# Reading a nanobody interface on a pilus formation domain

The surface this nanobody covers combines hydrophobic side chains on the target's strands with loops that carry charged groups and exposed backbone. It belongs to a pilus formation protein N-terminal domain-containing protein from Burkholderiales.

The target sequence, possibly one domain of the protein: MLAFGAPAGAQVGVRNFPSDALRATMVVVQPPEIRMDGRTMRLSPGARIFGTTNTVVLSASLVGQELTVNFVADGLGHAHQVWILTPAEAAEKRPRAGDQRNWRTSADGAN

The starting nanobody, 113 residues long: QVQLQESGGGLVQPGGSLRLSCAASGTGFSGFLVGWYRQAPGKERELVASIFHGRKPKYAESVEGRFTISRDNVKNTLYLQMNSLKPEDTAMYYCRDVWQDSWGQGTQVTVSS

The two are predicted to dock like this:
């Protein structure tokens, strides 16, 4: 799990994200139903959404908002951890789930 | 728009091995979440093994240590190496691309003495 609010002493508010987290535009439709880049997806039962202050945000409070996020899915394809990004965090390039280059560049069976 | 085709199933004795393949045509696999699922008669479909972008593969507890998921990036093919097969592994095995919401037609694996 990533360390949130790590005491790096440098860019406060720029969190470390899992290397496997993917970029998306998320809309919460009606929890647990969401959309990621316009595709229907669900939040996992234990999903956590972290806001720009790195505190947990209730999904119901986000209904209808377009949010730039990084997210990690569980083995069923449900969003399990979601981070609503600051503008500085959104500036980092990160692959989106539909990017087929991910298939060609992913490490399989390594480590 | 992806077409998934499984192969490699069959009848095998307990302790035996099989290697399943899933070839993706059309748009090919996404890089999101791809995996193998299985469904035994009278049971719900369950995850067997999956590959998520940038992560180590994940396995159902019942198959960990015996099954290995892998892929060939160039051939757009997903594999499941199944070793030390048990009768409880008998099921229809399906390949899935989660982002594209696509399933293959399945390949039957039967482990029987």
């Amino acid at each position: 799990m990533l360390a949130f609010g790590a005491p790096a002493g440098a860019q406060v508010g720029v969190r470390n994200f899992p290397s496997d987290a993917l970029r998306a535009t998320m809309v919460v439709v009606q929890p647990p139903e969401i959309r990621m880049d316009g595709r229907t997806m669900r939040l996992s039962p234990g999903a956590r959404i972290f806001g720009t202050t790195n505190t947990v945000v209730l999904s119901a409070s986000l209904v209808g908002q377009e949010l730039t996020v990084n997210f990690v899915a569980d083995g069923l394809g449900h969003a399990h951890q979601v981070w609503i990004l600051t503008p500085a965090e959104a500036a980092e390039k990160r692959p989106r789930a539909g990017d087929q280059r991910n298939w060609r560049t992913s490490a399989d069976g390594a480590n | 728009q992806v077409q998934l085709q499984e192969s490699g199933g069959g009848l095998v004795q307990p302790g035996g091995s099989l290697r399943l393949s899933c070839a993706a045509s059309g748009t090919g696999f996404s890089g999101f979440l791809v995996g193998w699922y299985r469904q035994a008669p009278g049971k719900e479909r369950e995850l067997v093994a999956s590959i998520f972008h940038g992560r180590k593969p994940k396995y159902a507890e019942s198959v960990e240590g015996r099954f290995t998921i892998s892929r060939d990036n160039v051939k757009n093919t997903l594999y499941l190496q199944m070793n030390s097969l048990k009768p409880e592994d008998t099921a229809m095995y399906y390949c899935r691309d989660v982002w594209q919401d696509s399933w293959g037609q399945g390949t039957q694996v039967t482990v029987s003495s």

Every structure and outcome here comes from computer predictions of the interface, and none is measured. Numbering is sequential along each chain, with no antibody scheme. Each mutant is made from the working design, the best so far, and compared with it.

## The aromatic side chains and their neighbours

What happens with F32N + R55G, in the binder's CDR1 and CDR2 loops? Computed binding goes down sharply. Phe32 had rested against target Leu22, Met41, Phe71, Ala73, Gly77 and Ala97, while Arg55 formed a salt bridge with target Asp20. The mutant cannot be placed reliably, and losing either the ring or the charge could be responsible.

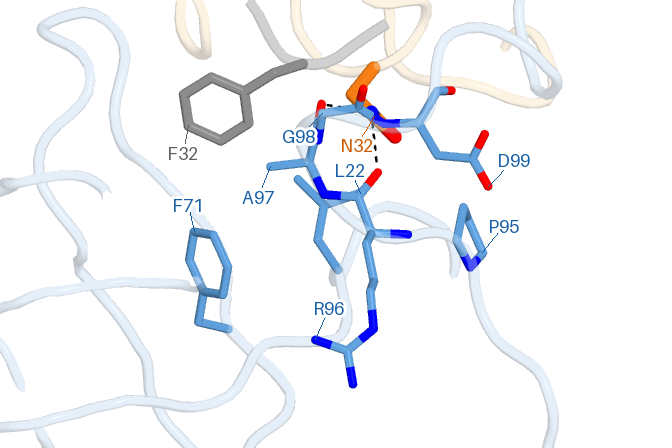
F32N near target Leu22, Phe71 and Ala97, with the old side chain gray, the new one orange and target residues blue. Here and below, any dashes link polar atoms that lie close in one sampled model; the text goes by what most predictions agree on, which may be fewer bonds.

How does H53Q in CDR2 fare? It is predicted to be harmless, but brings no clear gain and is not kept. Histidine touched target Asp20, Leu22 and Asn102, and glutamine retains only Asn102. A new backbone hydrogen bond between binder Gly31 and target Ala97 may offset the loss.

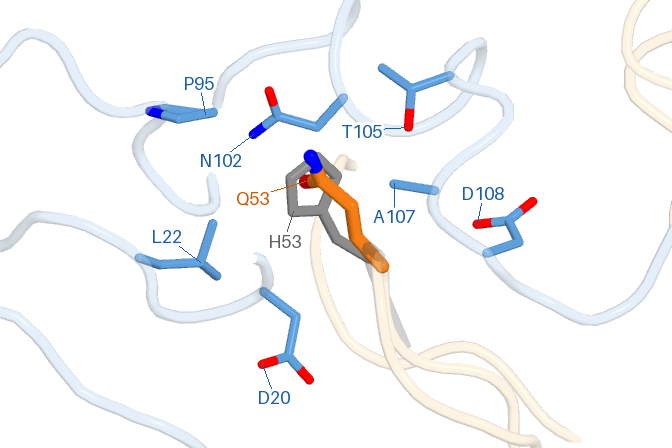
H53Q beside target Asp20, Leu22 and Asn102.

What does a different ring do in F32H? The edit is predicted to be harmful, and leaves the binding geometry uncertain. Histidine is smaller and more polar than phenylalanine, so it probably suits the greasy patch around target Met41 and Phe71 less well.

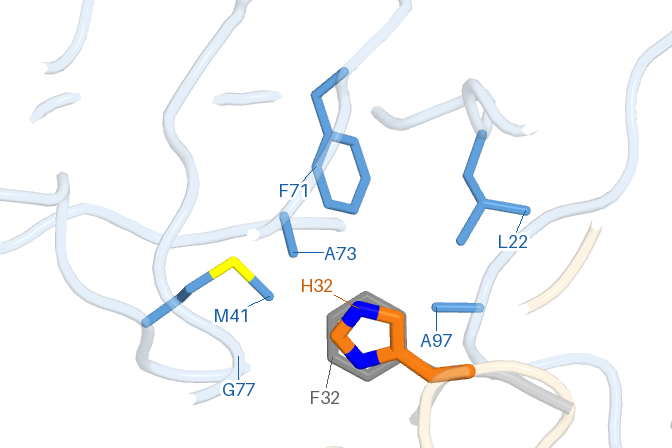
F32H among target Leu22, Met41, Phe71 and Ala73.

And V34M, also in CDR1? Computed binding goes far down. The short, branched valine lay against target Trp103. A longer methionine may not fit there, or may disturb the nanobody's own packing, but no dependable model of the complex settles this.

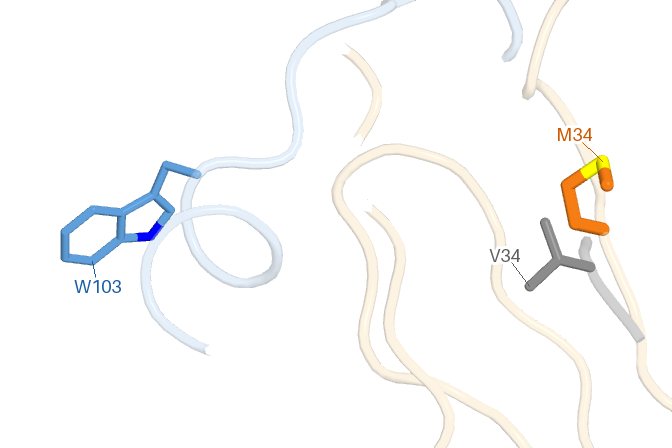
V34M next to target Trp103.

Over in CDR3, what comes of W99I? It is predicted to be very harmful. Tryptophan spanned target Met36, Arg39, Met41, Ala97 and Gly98, with a backbone hydrogen bond to Arg39. The mutant's contacts are uncertain, but isoleucine, though hydrophobic, presumably cannot cover so broad a surface.

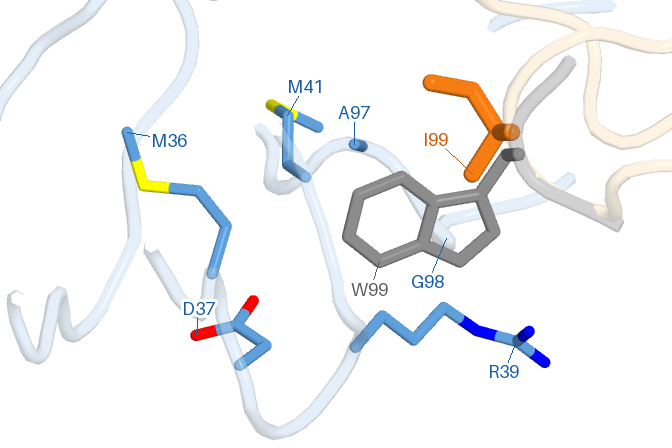
W99I laid onto the earlier pose, with target Met36, Arg39 and Met41.

Where does G28R + F32I take CDR1? Computed binding goes down steeply, with no clear docking arrangement. Gly28 only grazed target Gln100, whereas Phe32 occupied the hydrophobic patch. Losing the flat ring is a plausible cause, though replacing a flexible glycine with a bulky cation could also matter.

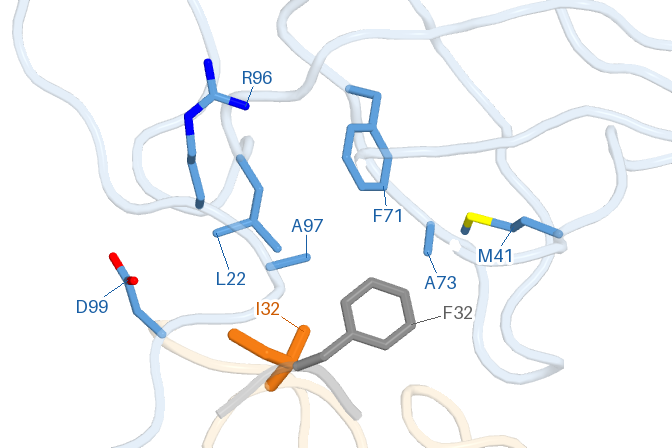
F32I among target Leu22, Met41 and Phe71.

What if F52S + W99I changes CDR2 and CDR3 together? The pair is predicted to be harmful, and its placement is unresolved. Besides the tryptophan, it removes a ring that lay on target Leu22 and Ala73. Since W99I does great damage alone, this does not show that binder Phe52 is needed.

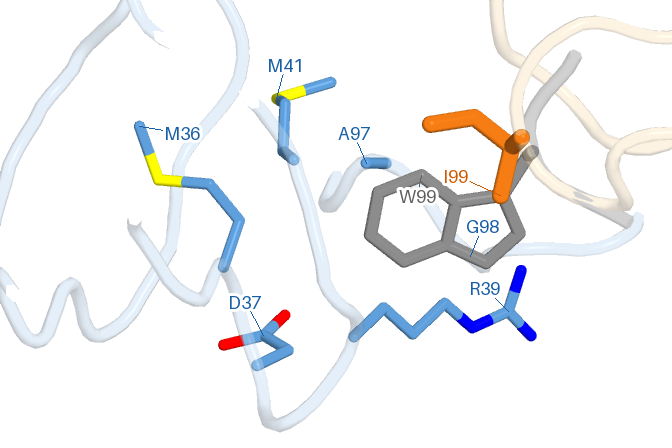
W99I beside target Met36, Arg39, Met41 and Ala97.

## CDR1 and CDR2 along the target's loops

What does G54S do in CDR2? Computed binding goes up, and this mutant becomes the working design. Serine, like glycine, hardly reaches target Asp20, so its own contacts do not explain the gain. Elsewhere, binder Gly31 and Ser50 gain hydrogen bonds to the backbone of target Ala97 and Gly75 respectively, while binder His53 leaves target Asn102. Serine may steady the loop by restricting its backbone.

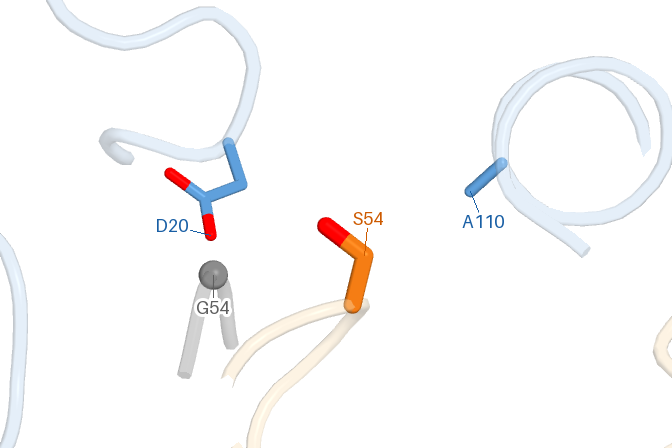
G54S near target Asp20 and Ala110, with the old binder laid onto the new pose.

How does CDR1 respond to G28Y? Computed binding stays about level, so the glycine remains. It merely brushed target Gln100, while tyrosine lies against target Arg101 and Asn102. Added contact need not bring added benefit, perhaps because this stretch of target is mobile.

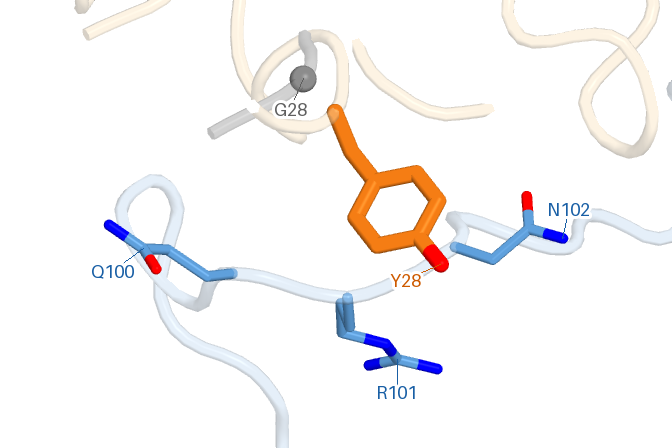
G28Y alongside target Gln100, Arg101 and Asn102.

Next door, what is the effect of T27S? It is predicted to be harmful. In the working design threonine scarcely meets target Gln100, and serine makes a backbone hydrogen bond to it. The contacts do not account for the decline, though threonine's branching may help shape CDR1.

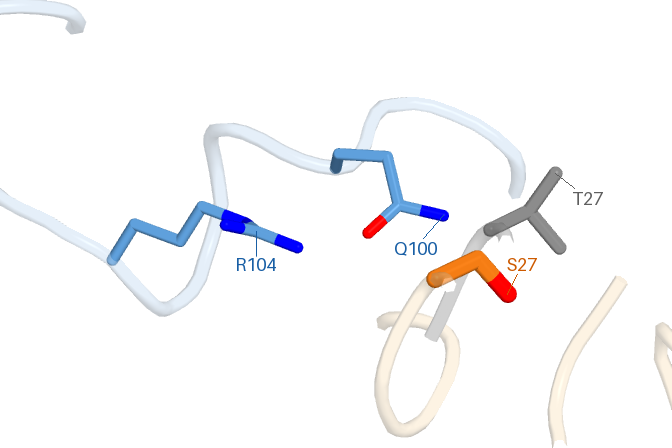
T27S with target Gln100 and Arg104.

What about L33W, further along CDR1? Computed binding goes down. Leucine fitted against target Gly75 and Leu76, and the mutant has no trustworthy placement. The much larger indole may crowd that loop.

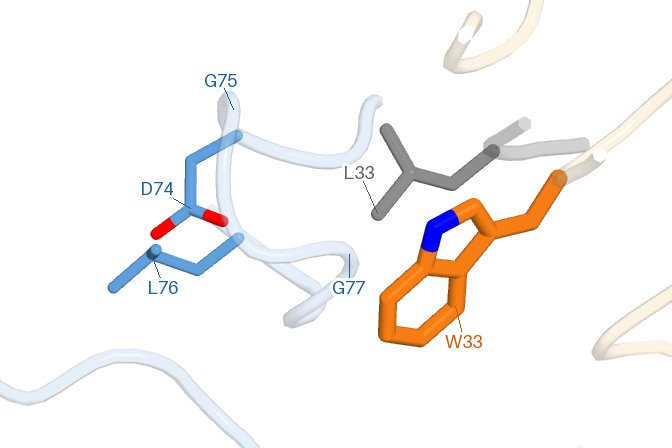
L33W by target Asp74, Gly75, Leu76 and Gly77.

Which way does T27S + S50K move things? Computed binding goes down, and the nanobody shifts. Ser27 again bonds to target Gln100, while Lys50 in CDR2 touches target Gly75 without serine's hydrogen bond. Binder Phe52 and Arg55 lose target Val72, although contacts form with target Leu22, Asn102 and Trp103. T27S is unfavorable alone, so lysine's share is unclear.

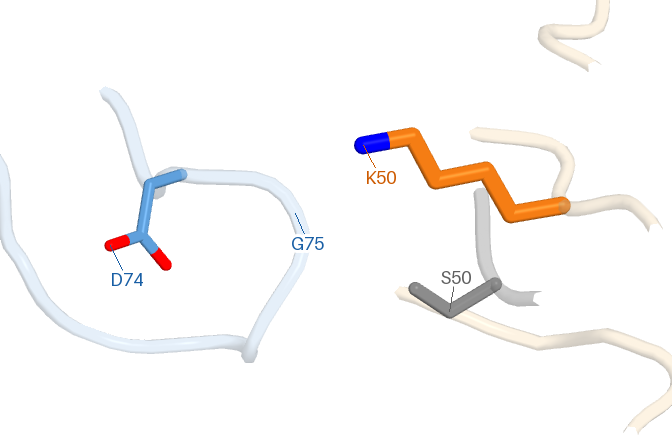
S50K beside target Asp74 and Gly75.

What follows from G31Y in CDR1? It is predicted to be helpful and joins the working design. The backbone hydrogen bond to target Ala97 survives, and the new side chain reaches target Leu22, Pro95, Ala97, Asp99 and Arg101, probably filling space that glycine left empty. Binder Ser30 also gains a backbone hydrogen bond to target Arg101, which now lies near the like charge of binder Arg71.

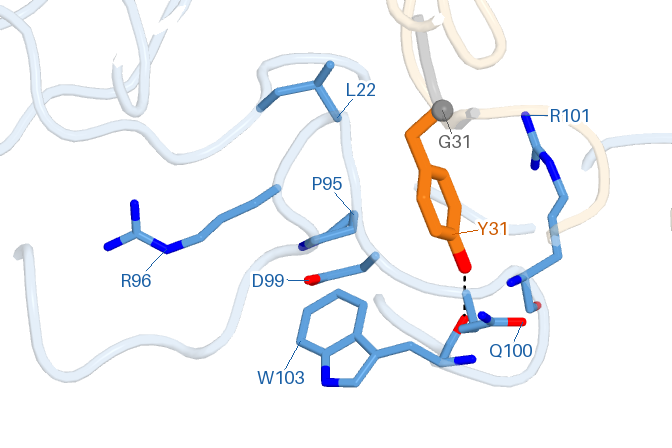
G31Y among target Leu22, Pro95, Asp99 and Arg101.

## The hydrophobic patch and target Asp20

What does L33F + R55P do across CDR1 and CDR2? Computed binding goes down a long way, and no convincing complex emerges. Leu33 had met target Gly75 and Leu76, and Arg55 had touched target Val72 and paired with Asp20. Proline removes the charge and constrains the backbone, while phenylalanine adds bulk, so either could be at fault.

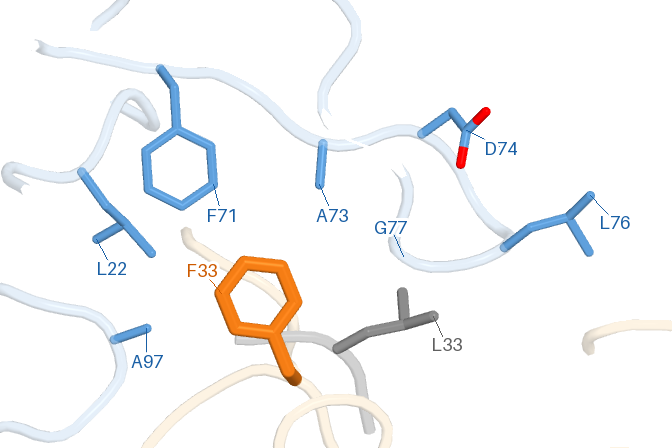
L33F near target Ala73, Leu76 and Gly77.

How does F32W compare with the working design? It is predicted to be strongly harmful. Phenylalanine sat among target Met41, Phe71, Ala73, Gly77 and Ala97. Tryptophan's position is uncertain, but its double ring is probably too large for that space.

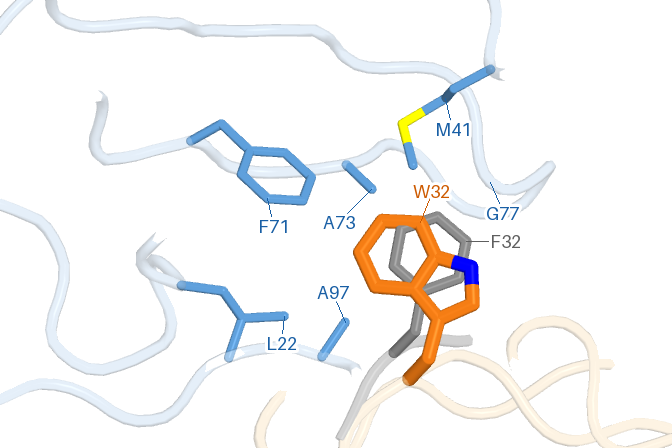
F32W among target Met41, Phe71, Ala73 and Ala97.

And the combination F29E + R55Y? Computed binding goes down heavily, leaving the arrangement in doubt. Phe29 in CDR1 only skimmed target Arg101, but may support its own loop in a way glutamate cannot. Tyrosine, meanwhile, cannot replace Arg55's salt bridge to target Asp20. The two effects cannot be separated.

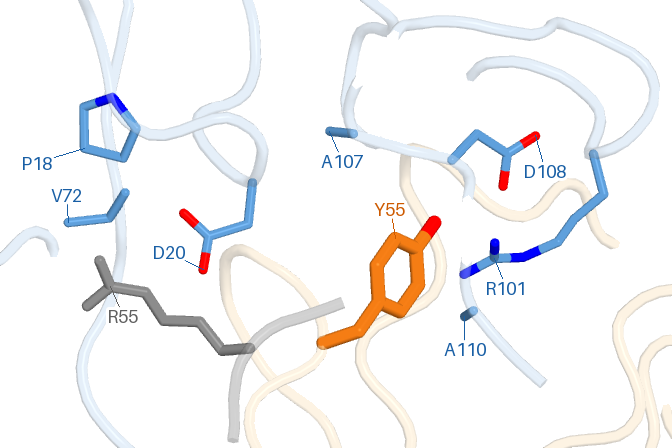
R55Y laid onto the earlier pose, with target Pro18, Asp20 and Val72.

What results from H53Q + Q100L, in CDR2 and CDR3? Computed binding goes up greatly, and both edits are carried forward. Gln53 keeps histidine's hydrogen bond to the backbone of target Asp20, gives up target Leu22 and adds a hydrogen bond to target Arg101. Binder Leu33 gains target Gly77, and binder Phe32 loses target Ala73.

Binder position 100 makes no lasting target contact as either glutamine or leucine. H53Q was neutral in the starting design, so the gain could reflect its new surroundings, an indirect effect of the leucine, or both.

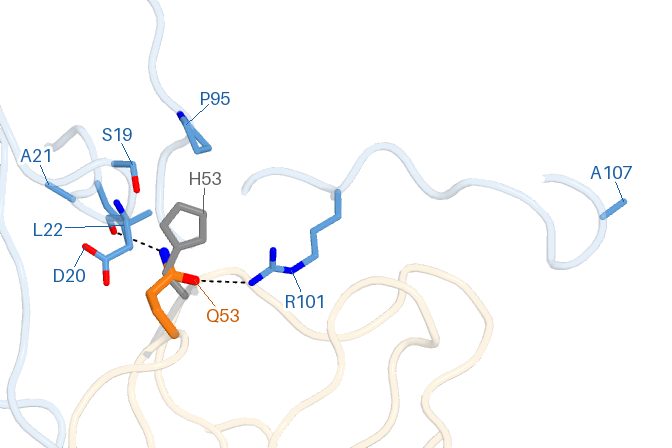
H53Q with target Asp20, Leu22 and Arg101.

What does F32D do in this setting? The edit is predicted to be severely harmful, with no reliable bound structure. The ring had contacted target Met41, Phe71, Gly77 and Ala97. Aspartate would cover less of this patch and probably pay heavily for burying its charge.

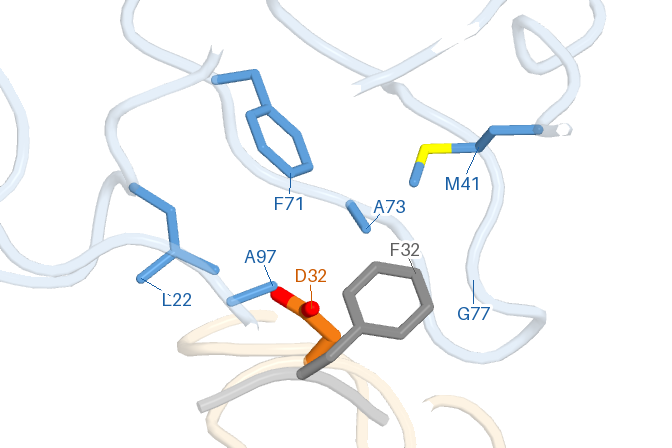
F32D laid onto the earlier pose, with target Met41, Phe71 and Ala97.

How does Q53R play out in CDR2? It is predicted to be harmless, with no real advantage, so glutamine stays. Arginine keeps the bond to target Asp20's backbone and touches target Leu22, while binder Phe32 regains target Ala73. The hydrogen bond to target Arg101 disappears, suggesting that it is dispensable or that the added packing compensates.

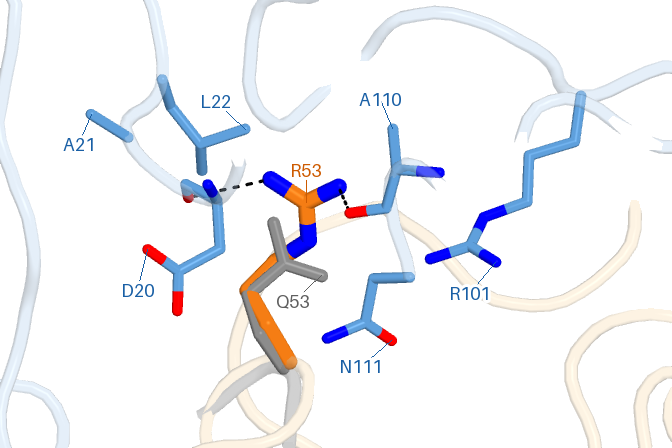
Q53R beside target Asp20, Leu22 and Arg101.

## The whole interface

The best design carries G31Y + H53Q + G54S + Q100L. Its computed binding is far better than the starting nanobody's, and its interface is predicted with confidence.

Its sequence: QVQLQESGGGLVQPGGSLRLSCAASGTGFSYFLVGWYRQAPGKERELVASIFQSRKPKYAESVEGRFTISRDNVKNTLYLQMNSLKPEDTAMYYCRDVWLDSWGQGTQVTVSS

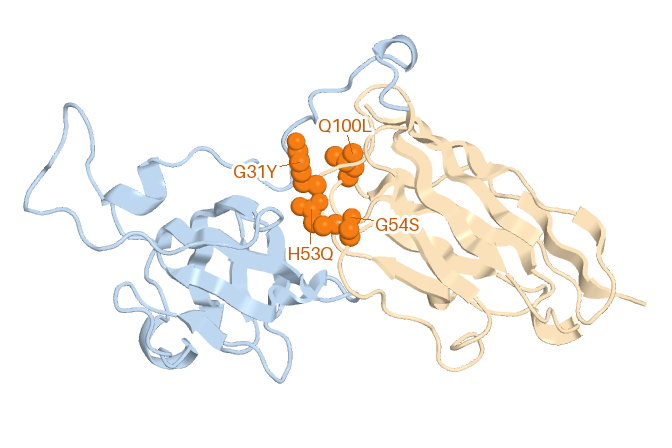
The final complex, with the target pale blue, the binder pale orange and side chains that differ from the start as orange spheres.

What, then, does this target want? The predictions favor aromatic side chains sized to their sites: binder Phe32 on target Met41 and Phe71, binder Trp99 across target Met36, Arg39 and Met41, and binder Tyr31 against target Leu22 and Pro95.

Around them, the models favor keeping binder Thr27, Leu33 and Val34, with serine at 54. Binder position 53 accepts glutamine or arginine beside target Asp20, and binder Leu100 is supported only in combination with the edit at 53. Binder Ser50 and Arg55 supply a hydrogen bond and a salt bridge that look worth preserving, although neither is changed alone.

The predictions argue against making binder position 32 polar, charged or larger, trading Trp99 for a smaller aliphatic residue, or adding bulk at binder positions 33 and 34.